# Editing a minibinder against a bacterial radical SAM protein

The covered surface of this bacterial radical SAM core domain-containing protein ran from polar strands and loops, across an aromatic helix, to a lysine- and arginine-bearing loop. An 85-residue minibinder lay over it, mainly using its first two helices.

Target: MIAHTAPAAVRLPTERSAFGRTSVQHIDSQSILTPASGFMSQYKFTLNPYGGCAFGCEYCYARFFAPSSKHRETWGQWVLVKTNARALIAKACRSGALNSGDAVYMSSVTDPYQPVERRLGLTRTVLEAIIDSGVQPRLTIQTRSPLVTRDIDLFERFDKLRVNVTITTDSEEVRLRYEPHCPSIRARIKVAAALSAAGVRIGISISPMLPLKDAEAFGARLADLRAEEFVTQYLKPGRSQFAAGTSAEVLRRVREDGWGVREYRQAREVLARALGDERPLLEGVAGFAPA

Starting binder: DSEENRYFDLYDELAQIFIGLIQEYNSNGDDDDDEEFDELFRAMKQFMRSFDNMSIADAQKAIEELRKKLSVEEALEFMEAFLGR

This is the structural model for those sequences.
């Protein structure tokens, strides 16, 4: 860490650093609230404190739309920090751009609790600014990170908040094949249990659903989490685009695993039976309703 | 510089729209072998690359129009028409 104290008249340069295998660059953004559309149309805004994602999932379509070919090629190895995020959200709250009751989804193209958040606390600072403003959005937090439990003290300060925990498979072998830099499946299940035990509303997102080893046992394990909602989404592999925009290894692994829409539907039916009628299993957009 | 930051904001917003479209398309869960998915992806990449040759203001207007589309089909039609002008 380098700390600089400048004379009042001198502006400090944009800071760059490393965090493990990830380069970290600070930028001033124009906005962190984006009008939601398409899949997210039930929300007024999506909220992304970061650009890029250190989890770097091999199947993540967000990398296609990174700002340069270099960023696309190194997906998972860079994070852009929206340094002025606190000021932007505070301004949105004061100006009436963000109002109580507005549905907000955090985050759609990144993970707000990715590893760098432990050091930077940017997501925490954004939540604090919303709380300090007195504005009460309907906030959905999407994450696969155990770090989310750090902020339970803040979650209690929102009238309507739910944490959707992403758990894509029941198998560490599958996780290592498709998501090698993501938290373990056990860690994600423990996080969901901890959030629930603390009284935080939760949902479970099996999105995308990666190959399952034992859908019945998985469903039984998930049933114990006391989540409000369970949602699945099919991982569509594509033909040539998957290889062009995602690793050829993932495409080969999907084929080797025999994971297609039929296998997804079969696993989904087993999960639905294991969860039971009182725990409906949603699919796609229906499972991402606002808090 | 503020211009570089504005390009980042454009791509950040476009990524959010595109991820939403892809996830909406995939929510139907229909086929493994889907030429239309490949076409959607190709249109998205070409739409994004067209911004290299236009002003930030014009790119922002194009993104705003795309965001107003209510379905994947309408969004694809818009992008194809935009590219074919």

All structures, and all gains, losses and ties, were computed rather than measured. Each mutant was built on and compared with the best design so far, called the working design. Edited residues belong to the binder, and the partners they touch belong to the target.

## Phe8Tyr and Ile19Val

Phe8 lay against Ile27, Pro67 and Leu80, and Ile19 against Tyr61, Ala62, Phe65 and Val109. The modelled interaction got much stronger, and this mutant became the working design. Tyr8 kept those partners, while Val19 gave up Phe65. The contacts did not explain so large a gain.

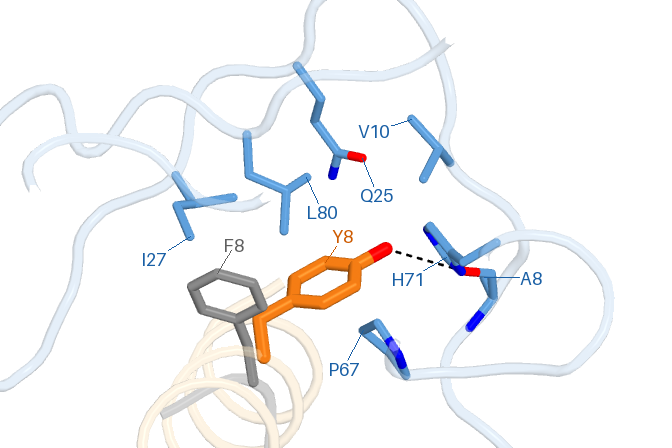
Phe8Tyr near target Gln25, Ile27, Pro67 and Leu80, with the old side chain gray, the new orange and target residues blue. In every panel, a dashed line is a polar contact in that particular model; a bond that most other predictions lack is treated as absent in the text.

## Leu21Phe and Phe37Trp

Leu21 had no lasting partner, and Phe37 touched Ala244. The mutant was expected to be a weaker binder. Phe21 reached Gly38 and Trp37 added Tyr61 and Lys236, so extra contact alone did not ensure improvement.

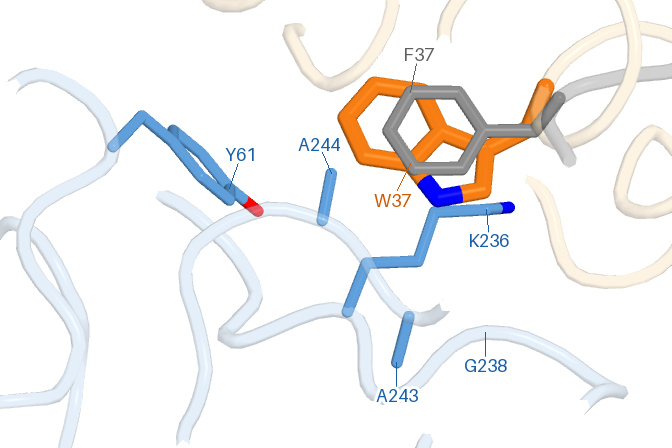
Phe37Trp near target Tyr61, Lys236 and Ala244.

## Asn26Tyr, Asp32Ser and Phe41Tyr

Asn26 hydrogen-bonded to Tyr61 and Asp32 to Tyr234, while Phe41 nestled among Phe64, Phe65, Ala244 and Gly245. These edits were expected to reduce affinity. Both hydrogen bonds disappeared, although Ser32's backbone bonded to Lys236. Tyr41 retained only Phe64, perhaps because its hydroxyl suited this greasy patch poorly.

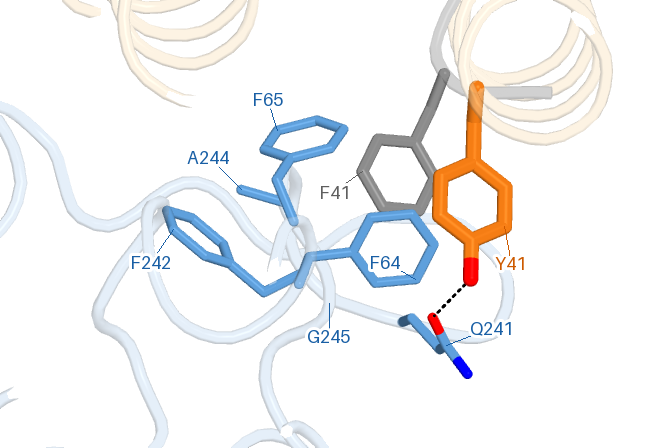
Phe41Tyr near target Phe64, Phe65 and Ala244.

## Phe18Leu, Gly20Ser and Lys45Ile

Phe18 touched Phe65, Gly20 shared a backbone hydrogen bond with Phe39, and Lys45 had no regular partner. The modelled interaction got stronger, and all three edits joined the working design. Leu18 kept Phe65, Ser20 added a hydrogen bond to Ser37's backbone, and Ile45 met Phe64, Phe65 and Phe242. Either the new bond or the added nonpolar burial may have helped.

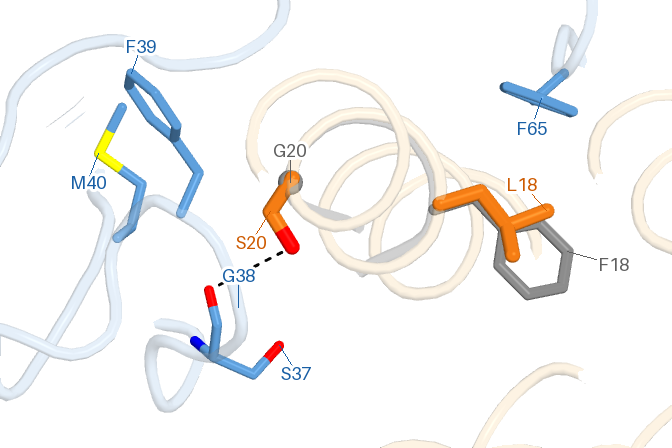
Gly20Ser and Phe18Leu near target Ser37, Phe39 and Phe65.

## Asp30Gln, Asp38Pro and Phe41His

Asp30 and Asp38 formed salt bridges with Arg265 and Arg239, respectively, and Phe41 touched Phe64, Phe65 and Gly245. A weaker binder was expected. Both bridges vanished, and His41 left its aromatic partners to bond with the backbones of Phe242 and Ala244. Proline, lacking a backbone NH, may also have strained the binder's second helix.

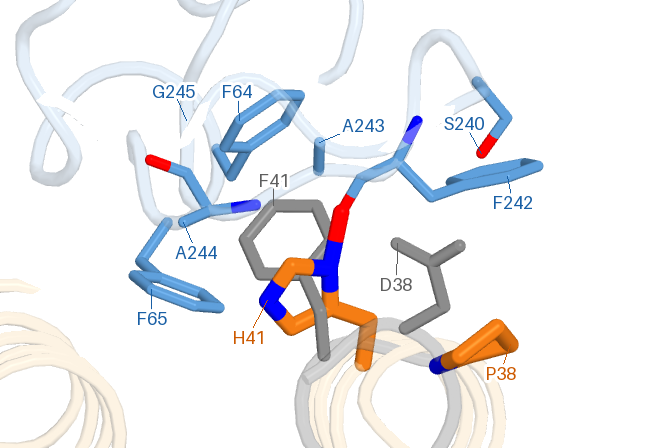
Phe41His and Asp38Pro near target Phe64, Phe65, Phe242 and Ala244.

## Tyr8Lys, Gln16Glu, Asn26Gln and Asp30Ile

Tyr8 touched Gln25, Ile27, Pro67 and Leu80, and Gln16 hydrogen-bonded to Thr34, Thr46 and Asn48. Asn26 bonded to Tyr61, and Asp30 paired with Arg265. The modelled interaction got much weaker. Gln26 kept its bond, but Lys8 lost Ile27, Ile30 lost the salt bridge, and Glu16 bonded only to Thr46. Unlike glutamine's amide, a carboxylate cannot donate hydrogen bonds, which probably contributed.

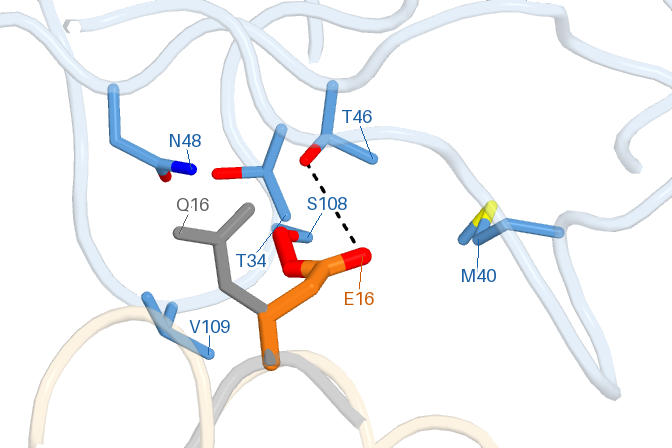
Gln16Glu near target Thr34, Thr46 and Asn48.

## Glu4Phe, Ser20Leu and Phe37Asp

Glu4 hydrogen-bonded to Gln25, Ser20 bonded to the backbones of Ser37 and Phe39, and Phe37 touched Tyr61, Lys236 and Gly238. The combination was expected to reduce affinity. Phe4 spread over Ala9 through Leu12, Leu20 lost both bonds, and Asp37 traded Tyr61 and Gly238 for a salt bridge with Lys236. The new contacts apparently could not offset the losses.

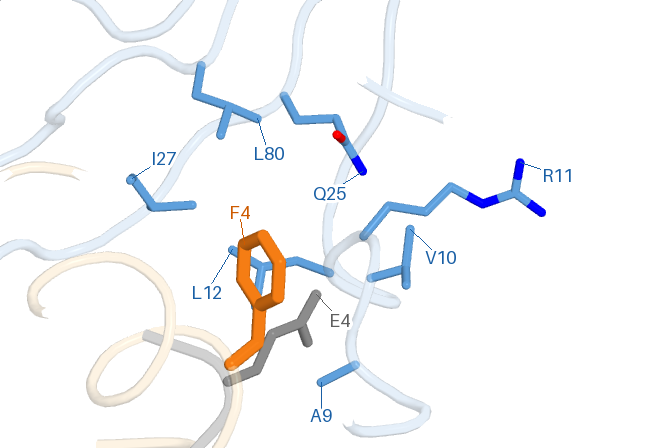
Glu4Phe near target Val10, Leu12, Gln25 and Ile27.

## Gln23Met and Met48His

Gln23 rested on Phe39, and Met48 on Phe65 and Arg72. Expected affinity was essentially unchanged, so the working design stayed. Met23's backbone bonded to Gln233, and His48 bonded to the backbones of Phe65 and Ala66. Losses elsewhere, including binder Glu4's bond to Gln25, may have cancelled these gains.

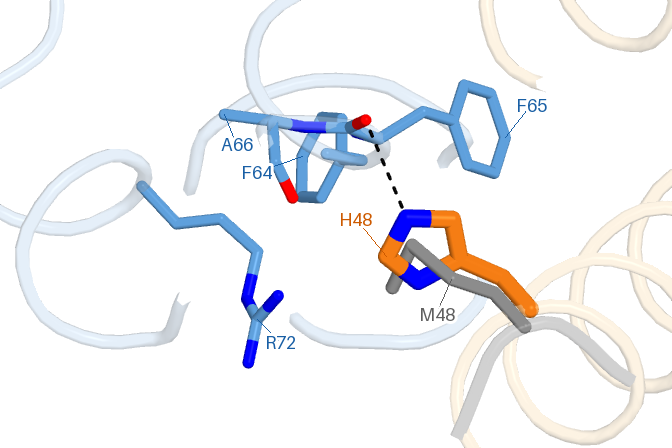
Met48His near target Phe65, Ala66 and Arg72.

## Glu24Tyr and Asp30Phe

Glu24 touched Gly38 and Phe39, while Asp30 paired with Arg265. The modelled interaction held about level, and neither edit was kept. Tyr24 reached Val285, and Phe30 met Tyr234, Val261, Tyr264 and Glu283. This packing possibly balanced the loss of the salt bridge and of binder Ser20's hydrogen bonds.

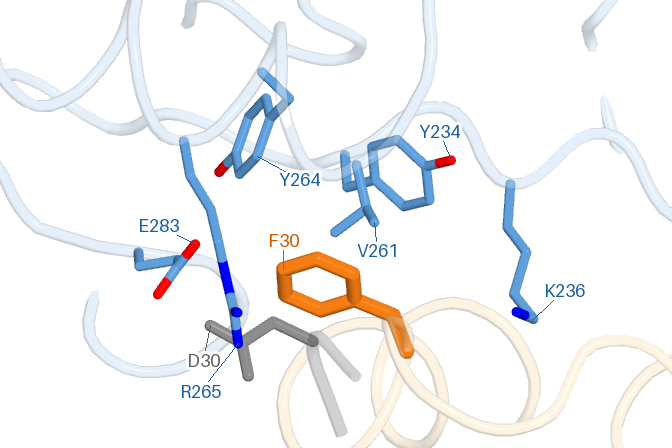
Asp30Phe near target Tyr234, Val261, Tyr264 and Arg265.

## Asp9His, Phe41Glu and Gln46Leu

Asp9 hydrogen-bonded to Ser29 and Gln30's backbone, Phe41 touched Phe64, Phe65 and Gly245, and Gln46 had no stable contact. The modelled interaction got weaker. His9 kept the Ser29 bond, Leu46 found no partner, and Glu41 merely grazed Ala244. Like tyrosine and histidine before it, glutamate lost Phe65, suggesting that this position preferred a wholly nonpolar ring.

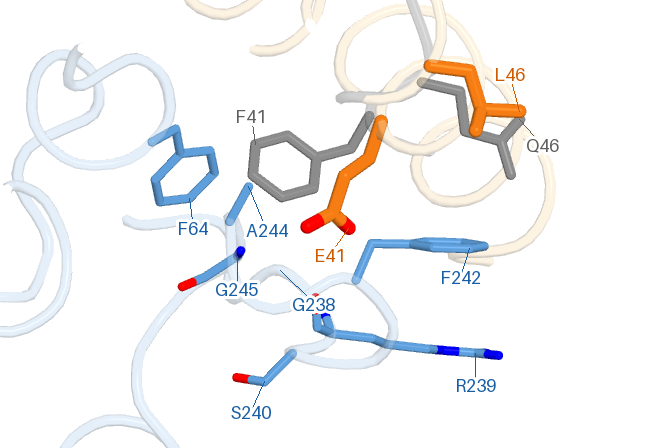
Phe41Glu and Gln46Leu with target Phe64, Phe242 and Ala244.

## Leu18Tyr, Ile22Leu, Asp32Tyr and Arg67Lys

Leu18 touched Phe65, Ile22 touched Tyr61 and Phe65, Asp32 met Val261, and Arg67 met Pro35. This mutant was expected to be a much weaker binder. Tyr18 and Leu22 kept their partners, Tyr32 only brushed Lys236, and Lys67 lost Pro35. These modest changes did not clearly account for the size of the drop.

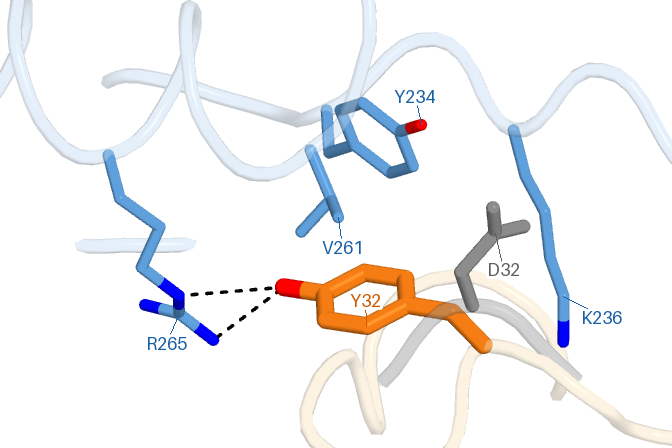
Asp32Tyr near target Tyr234, Lys236 and Val261.

## Gln16Leu, Gln46Val and Arg49Ile

Gln16 bonded to Thr34, Thr46 and Asn48, Gln46 lacked a regular partner, and Arg49 sat near the similarly charged Arg72. The edits were expected to reduce affinity sharply. No reliable placement of the binder emerged, so new contacts could not be read. Leucine's inability to replace Gln16's hydrogen bonds was a plausible cause.

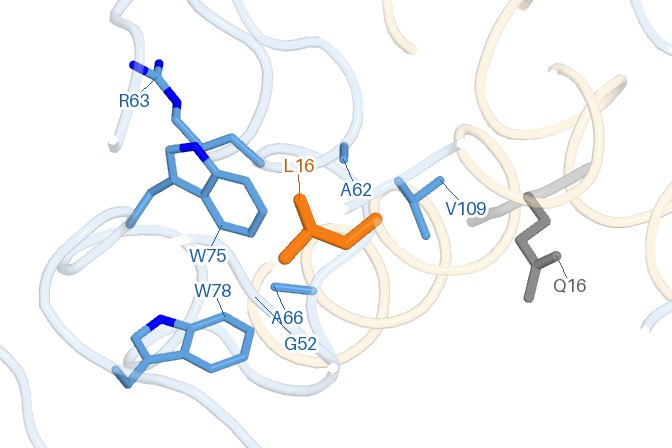
Gln16Leu, laid onto the earlier design's pose, near target Ala62, Trp78 and Val109.

## Gln16Phe and Ser27Pro

Gln16 held its polar network, while Ser27 skimmed Phe39, Gln233, Gly284 and Val285. The modelled interaction got far weaker. The binder shifted, with Pro27 against Tyr234 and Phe16 against Ala36, Thr46 and Ser108. The ring probably left the target's polar groups unsatisfied, though proline could also have distorted the helix.

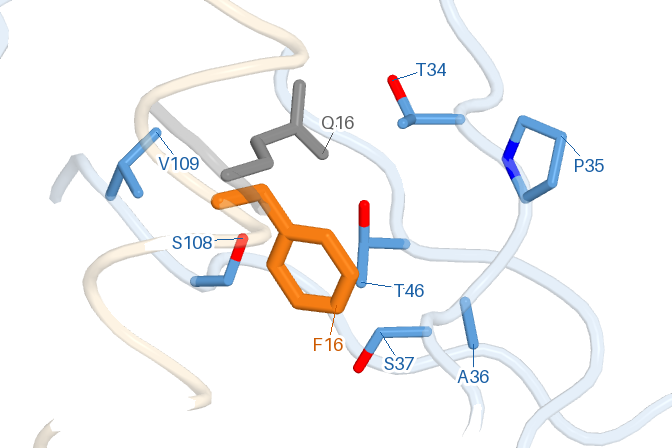
Gln16Phe near target Thr34, Ala36, Thr46 and Ser108.

## Asp1Arg, Gln16Phe and Ile17Ser

Asp1 had no lasting contact, Gln16 bonded to Thr34, Thr46 and Asn48, and Ile17 grazed Ser37. A far weaker binder was expected. Arg1 and Ser17 made little or no contact, Phe16 met Ala36, Met40 and Thr46 without hydrogen bonding, and binder Ser20 lost its bonds. Every mutant replacing Gln16 had fared badly, pointing to its amide, although none changed it alone.

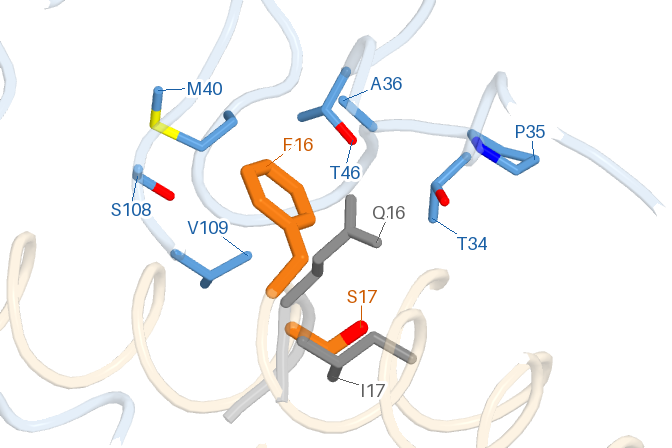
Gln16Phe and Ile17Ser near target Thr34, Ala36, Met40 and Thr46.

## Glu24Tyr, Asp32Asn, Phe37Ile and Arg42Ile

Glu24 touched Gly38 and Phe39, Asp32 met Val261, Phe37 lay against Tyr61, Lys236 and Gly238, and Arg42 brushed Phe242. The modelled interaction weakened. Tyr24 added Val285, Asn32 moved to Lys236, and Ile42 settled on Phe242, but Ile37 hardly reached the target. With tryptophan and aspartate also appearing in weaker mutants, phenylalanine's size and shape seemed to suit position 37.

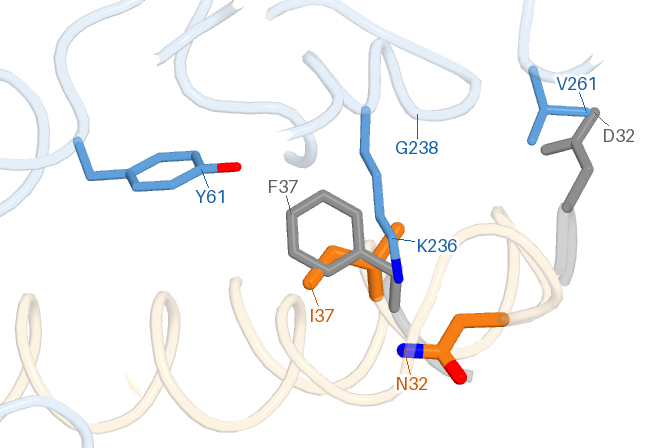
Phe37Ile and Asp32Asn near target Tyr61, Lys236, Gly238 and Val261.

## Glu24Gln, Asn26Ile, Met44Ala and Met48His

Glu24 touched Gly38 and Phe39, and Asn26 touched Lys236 and bonded to Tyr61. Both methionines met Phe65, with Met48 also reaching Arg72. The edits were expected to enhance affinity and were all kept. Gln24 and Ala44 retained their partners, Ile26 lay against Tyr61, Gln233 and Lys236, and His48 again bonded to the backbones of Phe65 and Ala66. Ile26's snug nonpolar fit may have helped, since His48 had earlier appeared in a neutral mutant, but no edit was isolated.

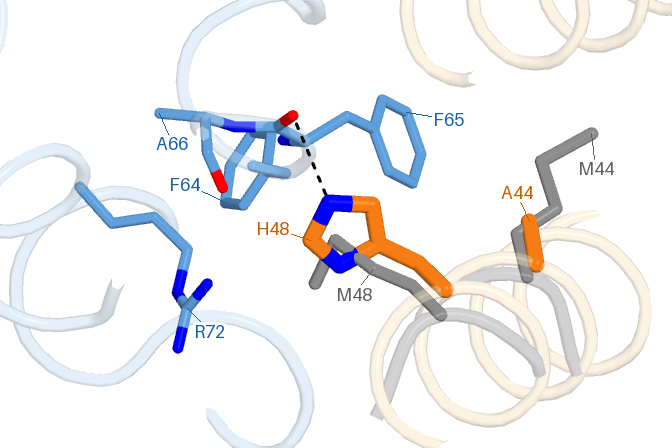
Met48His and Met44Ala near target Phe64, Phe65, Ala66 and Arg72.

## The final design

This last mutant was the best overall, expected to be a much stronger binder than the start, with a confidently predicted interface. It carried Phe8Tyr, Phe18Leu, Ile19Val, Gly20Ser, Glu24Gln, Asn26Ile, Met44Ala, Lys45Ile and Met48His.

Final binder: DSEENRYYDLYDELAQILVSLIQQYISNGDDDDDEEFDELFRAAIQFHRSFDNMSIADAQKAIEELRKKLSVEEALEFMEAFLGR

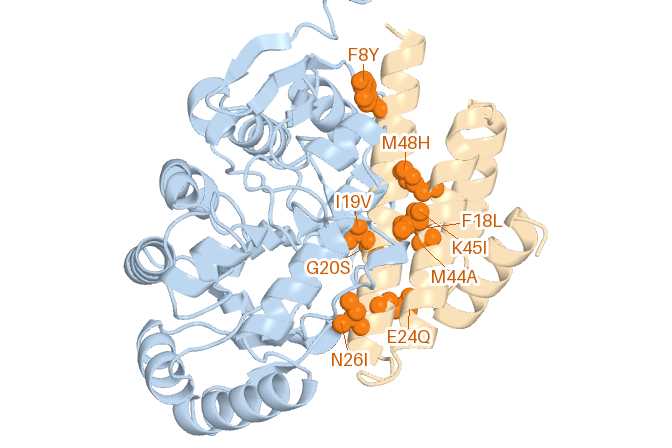
The final complex, with the target pale blue, the binder pale orange and side chains differing from the start as orange spheres.

## What this target wanted from a binder

The predictions most clearly favored glutamine at binder position 16, hydrogen-bonding to target Thr34, Thr46 and Asn48. Around target Tyr61, Phe64 and Phe65, they favored nonpolar binder residues: Leu18, Val19, Ile22, Ile26, Phe37 and Phe41, with Ile45 reaching target Phe242.

The favored binder also placed Tyr8 against target Ile27, Pro67 and Leu80, a small Ser20 beside the target's Phe39 backbone, and His48 against the backbone of target Phe65 and Ala66. Its acidic Asp12, Asp34 and Asp38 paired with target Lys82, Lys236 and Arg239, respectively.

The predictions argued against replacing binder Gln16, Phe37, Phe41 or Asp32, and against prolines in the contacting helices. Because edits always came in groups, these preferences remained inferences.